# Mutational analysis of a nanobody designed against a universal stress protein

The target is a universal stress protein from Lactobacillales.

Target sequence: MKPKYEHIMVPVDGSESSIQAFKKAVHIAKRNDAVLHLVTVVDKADKPNEAEQIDRNREEFFSALETYAKRENQLIEKYVKFGSAKKLIAEELVKNWNIDLIIMGATGKGNIAKMVIGSITSYVTKHARCDVLIAK

Starting nanobody, numbered sequentially rather than by an antibody scheme: QVQLQESGGGLVQAGGSLRLSCVASGRILSDIMWVWFRQAPGKERKFVAAILDDYTNYAESVKGRFTISRDNAKNTVHLQMNSLKPEDTAVYYCHSFDFESLSSYWGKGTQVTVSS

All structures and outcomes described here come from computation, and none has been measured.

## 1. L52Y+T56R

When L52Y+T56R is introduced into the starting design, predicted binding declines sharply. In the binder's CDR2, Leu52 originally rests against target Thr67, Tyr68 and Arg71, while Thr56 forms a backbone hydrogen bond with target Lys70. The mutant has no reliable pose. Both replacements add bulk, and the arginine brings positive charge to an already basic patch, but this mutant cannot separate their effects.

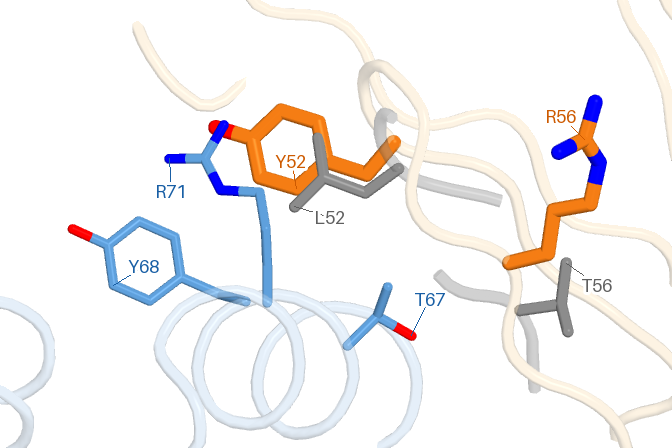
L52Y+T56R near target Thr67, Tyr68 and Arg71, with old side chains in gray, new ones in orange and target residues in blue. The close-ups each come from a single predicted structure, whose polar contacts are dashed; only those that persist from model to model count as bonds in the text.

## 2. F97L+L102I

If the binder undergoes F97L+L102I, its complex with the target is expected to form more readily. In CDR3, Leu97 keeps the contact that phenylalanine made with target Ile19. Ile102 retains target Glu16 and Gln20 and now reaches Ile19 too. Elsewhere, an unfavorable approach of binder Glu44 to target Asp55 disappears, along with some packing. Two aliphatic side chains may fit more snugly around Ile19, and the pair is kept as the working design.

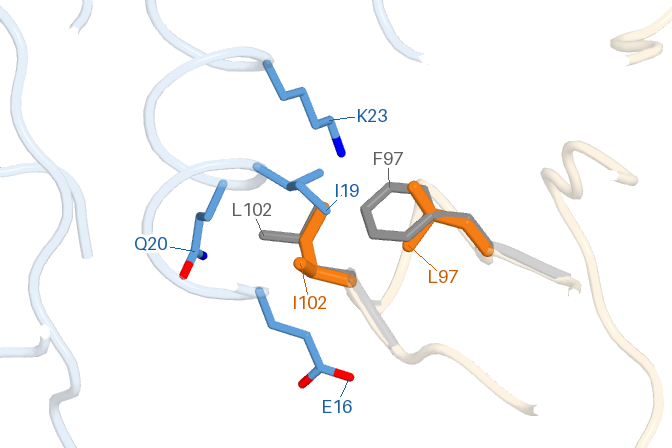
F97L+L102I beside target Glu16, Ile19, Gln20 and Lys23, with the old binder laid onto the new pose.

## 3. Y55E

With Y55E in place, the binder is predicted to fall far behind the working design. Its CDR2 residue Tyr55 lies against target Lys70 and Arg71. Glutamate might seem a natural partner for these, yet it pairs with neither, touching only target Thr67 as the pose shifts. The broad ring probably supports their long side chains in a way that charge cannot replace.

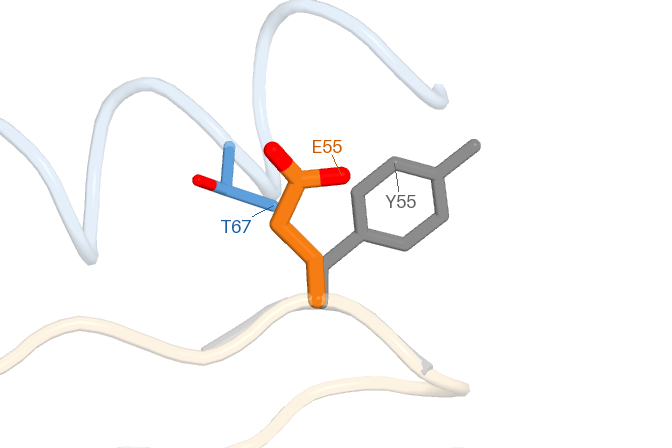
Y55E near target Thr67, with the old binder laid onto the new pose.

## 4. L52Y

When L52Y alone enters the working design, computed binding drops steeply. Binder Leu52 sits against target Tyr68 and Arg71, whereas the tyrosine mutant yields no dependable pose. This mutation is therefore damaging without T56R, plausibly because a rigid ring is too large for the space beside the target helix.

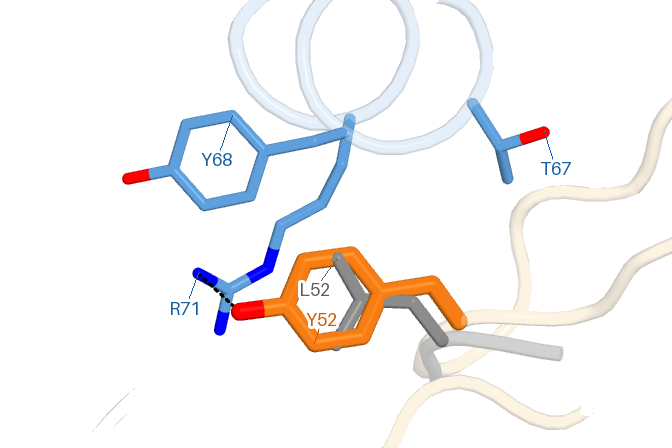
L52Y beside target Thr67, Tyr68 and Arg71.

## 5. M33V+L52I+E100D

If the binder takes on M33V+L52I+E100D, the complex is predicted to form more readily. In CDR1, Val33 preserves methionine's contacts with target Ala64 and Thr67 and adds Tyr68. Ile52 exchanges target Tyr68 for Thr67 while keeping Arg71, and CDR3 Asp100, like the glutamate before it, only grazes target Lys23.

In addition, binder Val35 meets target Ala64, and framework Arg45 gains a salt bridge to target Glu60. Compact, branched side chains may let the binder settle closer to the helix, although no single mutation can be credited. All three are carried forward.

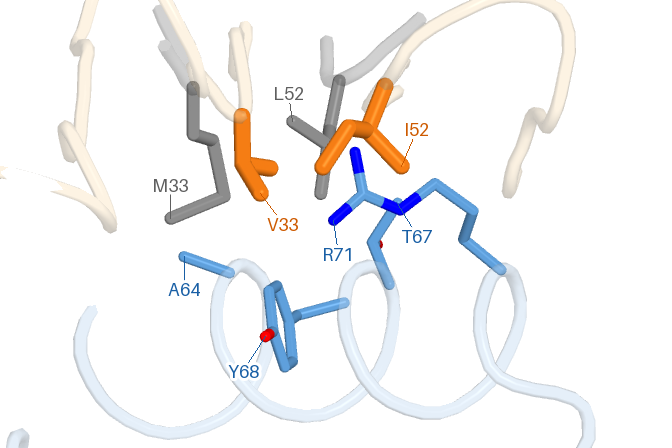
M33V+L52I beside target Ala64, Thr67, Tyr68 and Arg71.

## 6. D100G+I102D

With D100G+I102D, the modelled binder underperforms the working design. Gly100 gives up a marginal contact with target Lys23. Asp102 loses target Glu16 but gains a hydrogen bond to Gln20 and a salt bridge to Lys23, while the framework loses contacts with target Glu59. The new polar bonds may not repay the cost of stripping water from a carboxylate, and glycine may also loosen the loop.

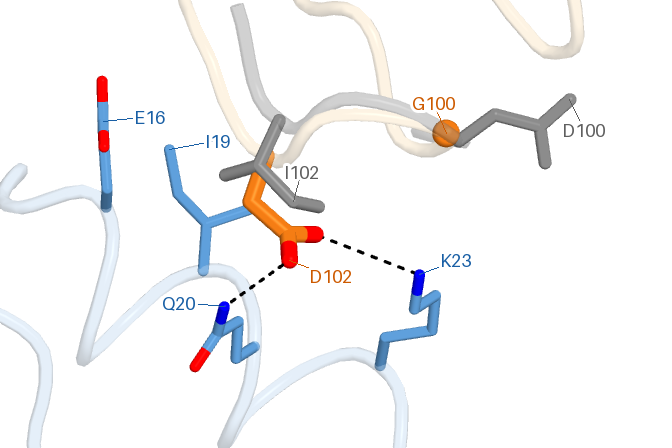
D100G+I102D near target Glu16, Ile19, Gln20 and Lys23.

## 7. I52W+L97Q

When I52W+L97Q is introduced, predicted binding falls markedly. Binder Ile52 normally contacts target Thr67 and Arg71, and Leu97 contacts target Ile19 and Ala64, but the mutant cannot be placed with confidence. Tryptophan may crowd the site, as tyrosine seems to, while glutamine brings a polar amide to a nonpolar patch. Either could be responsible.

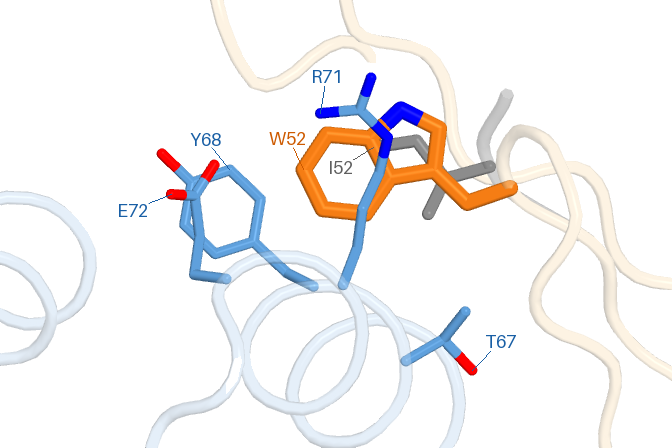
I52W beside target Thr67, Tyr68, Arg71 and Glu72.

## 8. D31Y+L97F+S101T

If the binder undergoes D31Y+L97F+S101T, the complex is expected to form much less readily. In CDR1, Tyr31 replaces a salt bridge to target Arg71 with packing against Tyr68 and Arg71 and hydrogen bonds to Arg71 and Glu72. Phe97 keeps target Ala64 but misses Ile19, and binder position 101 makes no lasting contact in either form.

Binder Val33 and Val35 each lose a contact, suggesting that the added rings disturb neighboring packing, though the three mutations are not separated.

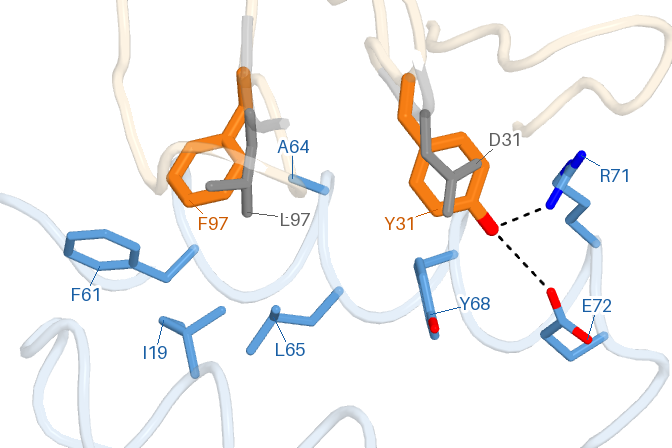
D31Y+L97F among target residues including Ile19, Ala64, Tyr68, Arg71 and Glu72.

## 9. I102V

With I102V in place, the binder is computed to trail the working design. Valine touches the same target residues as isoleucine: Glu16, Ile19 and Gln20. Farther away, binder Phe37 and Phe47 lose contacts with target Glu59, and Trp106 loses target Glu60. The local contacts do not explain the decline, but a side chain one carbon shorter may fill the site less completely.

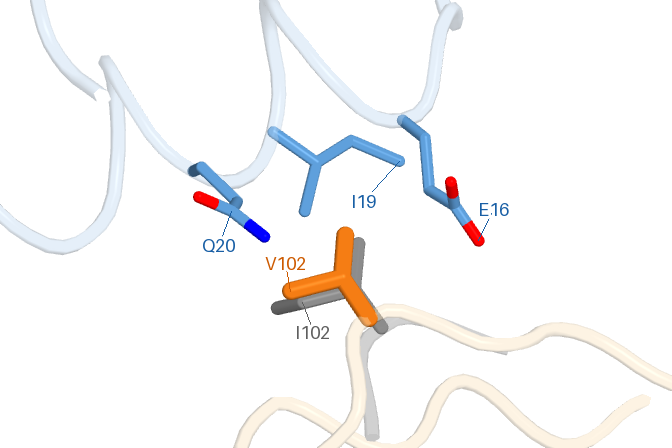
I102V against target Glu16, Ile19 and Gln20.

## 10. D53L+F99L

When D53L+F99L is made, modelled binding deteriorates greatly. The binder adopts a different pose, in which CDR2 Leu53 touches target Tyr68 and the aspartate's salt bridge to Arg71 is gone. In CDR3, Phe99 had nestled among target Phe22, Leu65 and Tyr68, with a backbone hydrogen bond to Lys23; Leu99 meets only target Phe61. Two likely anchors are removed together, so their separate importance is unknown.

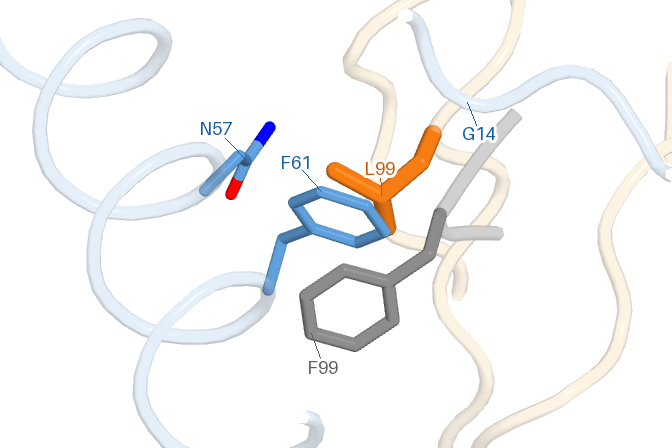
F99L with target Gly14, Asn57 and Phe61, the old binder being laid onto the new pose.

## 11. N57E

If the binder acquires N57E, the complex is predicted to form more readily. Its CDR2 residue Asn57 hydrogen-bonds to target Thr67 and Lys70, whereas Glu57 lies along Lys70 and forms a salt bridge with it. Binder Thr56 loses its backbone bond to that lysine, but framework Glu44 gains a salt bridge to target Arg56.

Unlike Y55E, this mutation supplies a negative charge while preserving the tyrosine ring, which probably explains the difference. It joins the working design.

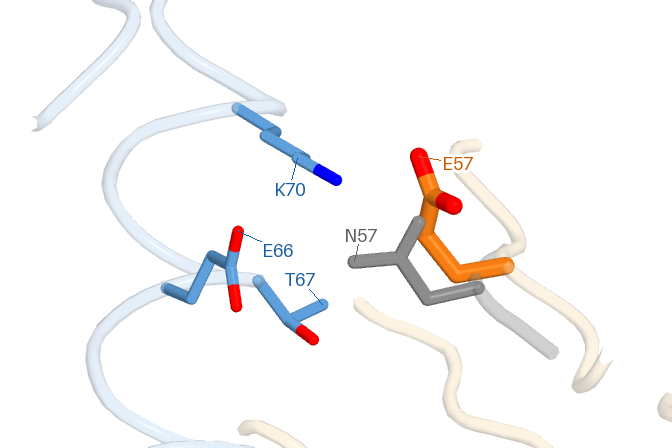
N57E beside target Glu66, Thr67 and Lys70.

## 12. Y55A+I102E

With Y55A+I102E, the binder is expected to perform far below the working design. Ala55 still touches target Lys70 and Arg71 but loses Thr67. Glu102 retains only target Gln20, losing Glu16 and Ile19. Both mutations remove nonpolar surface, and the glutamate may also be repelled by target Glu16. Gains elsewhere, including a salt bridge from binder Asp31 to target Lys23, do not compensate.

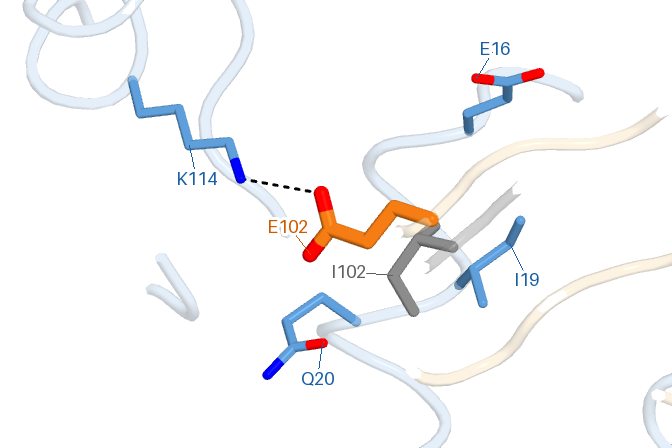
I102E near target Glu16, Ile19, Gln20 and Lys114.

## 13. I32T

When I32T is introduced, predicted binding holds about steady. Neither side chain at this CDR1 position makes a persistent contact with the target, which probably explains why a smaller, more polar residue is tolerated. The working design keeps Ile32.

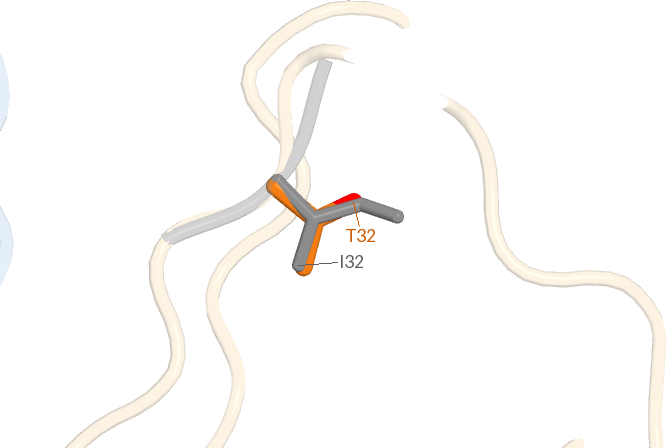
I32T, with no target residue close enough to be drawn.

## 14. D31N+I32T

If the binder undergoes D31N+I32T, the complex is expected to form about as readily as before. Thr32 again stays clear of the target, and Asn31 replaces the salt bridge to target Arg71 with a hydrogen bond. Since I32T alone has little effect, the charge at binder position 31 seems dispensable, perhaps because a similarly sized polar group can still engage the arginine. Neither mutation is retained.

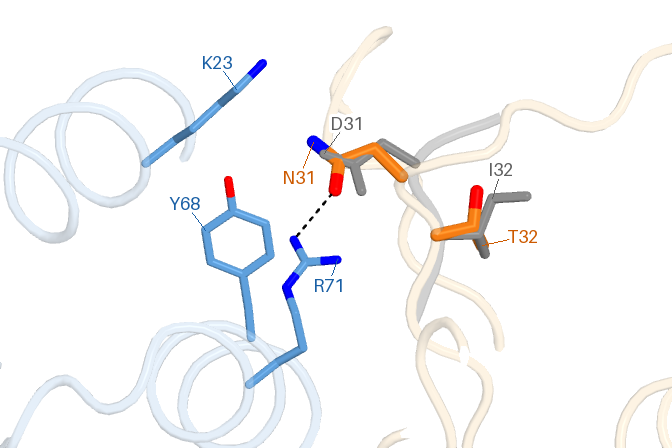
D31N+I32T near target Lys23, Tyr68 and Arg71.

## 15. I52F+Y55G

With I52F+Y55G in place, the binder is predicted to lag well behind the working design. Its Ile52 had contacted target Tyr68 and Arg71, and its Tyr55 had covered Thr67, Lys70 and Arg71. No trustworthy pose emerges for the mutant. Adding a ring at 52 and removing one at 55 both echo earlier losses, and either could account for this one.

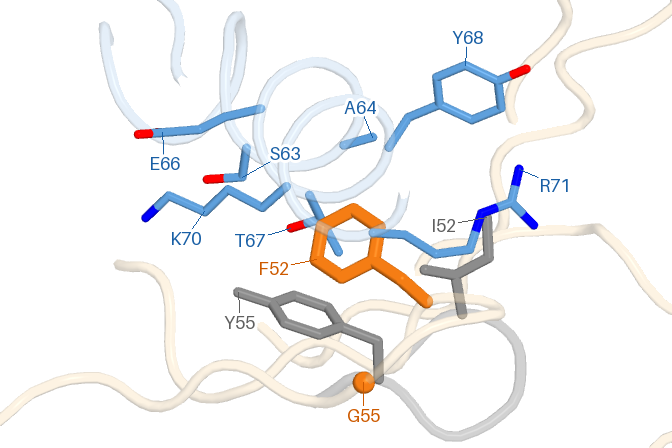
I52F+Y55G laid onto the earlier design's pose, near target residues including Thr67, Tyr68, Lys70 and Arg71.

## 16. F99Y

When F99Y is introduced, computed binding declines sharply. Tyr99 keeps phenylalanine's contacts with target Ile19, Phe22, Lys23, Leu65 and Tyr68, as well as the backbone bond to Lys23. It even adds a hydrogen bond to the backbone of target Ala64, while binder Tyr55 loses target Thr67. These changes hardly explain so large a decline. The hydroxyl may be costly to bury in a tight, largely nonpolar pocket.

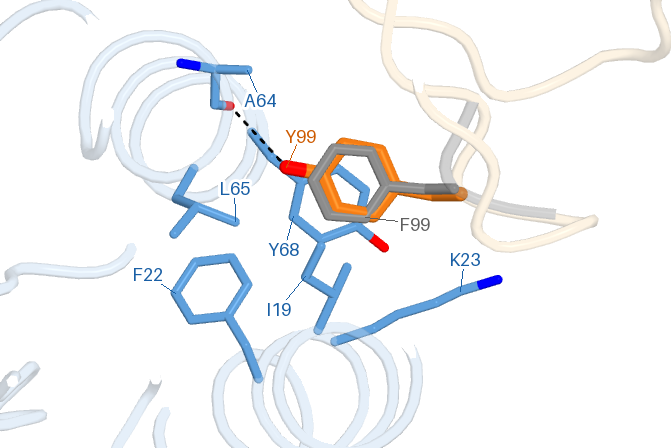
F99Y among target Ile19, Phe22, Lys23, Ala64, Leu65 and Tyr68.

## The final design and the preferences of the target

The best design overall is mutant 11, which carries M33V+L52I+N57E+F97L+E100D+L102I. It is predicted to bind far better than the starting nanobody, and its interface is modelled with confidence.

Final sequence: QVQLQESGGGLVQAGGSLRLSCVASGRILSDIVWVWFRQAPGKERKFVAAIIDDYTEYAESVKGRFTISRDNAKNTVHLQMNSLKPEDTAVYYCHSLDFDSISSYWGKGTQVTVSS

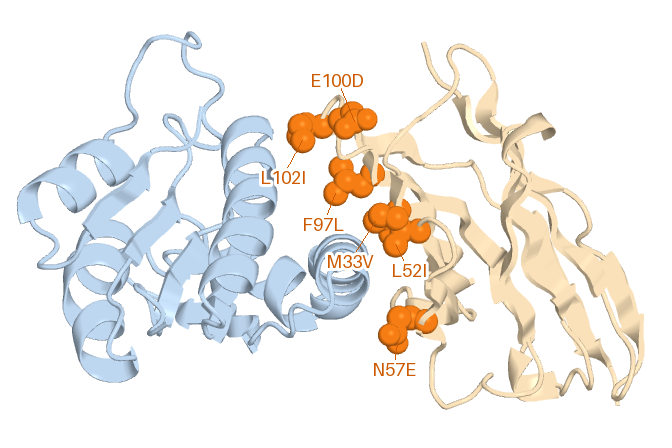
The whole final complex, with the target in pale blue, the binder in pale orange and side chains that differ from the start as orange spheres.

The predictions favor closely fitted nonpolar side chains across two target helices. In CDR3, Phe99 occupies the pocket lined by target Ile19, Phe22, Leu65 and Tyr68, while Leu97 and Ile102 converge on Ile19. Along the helix bearing target Ala64, Thr67 and Tyr68, compact binder residues such as Val33 and Ile52 are favored, although they were introduced together. Binder position 55 appears to need a broad ring against target Lys70 and Arg71.

Around this core, the models favor complementary charges. Binder Glu57 pairs with target Lys70, the one gain traced to a single mutation. In the final model, Asp53 also pairs with target Arg71 and Asp100 with Lys23, while framework Glu44 and Arg45 pair with target Arg56 and Glu60. Binder position 31 accepts aspartate or asparagine, and position 32 tolerates threonine.

The predictions argue against tyrosine at binder position 52 or 99, glutamate at 55 and valine at 102. Evidence from combined mutations also disfavors other rings at 52, very small residues at 55, phenylalanine or glutamine at 97, and acidic residues at 102. An added hydrogen bond or salt bridge appears worthwhile only where it leaves the nonpolar fit undisturbed.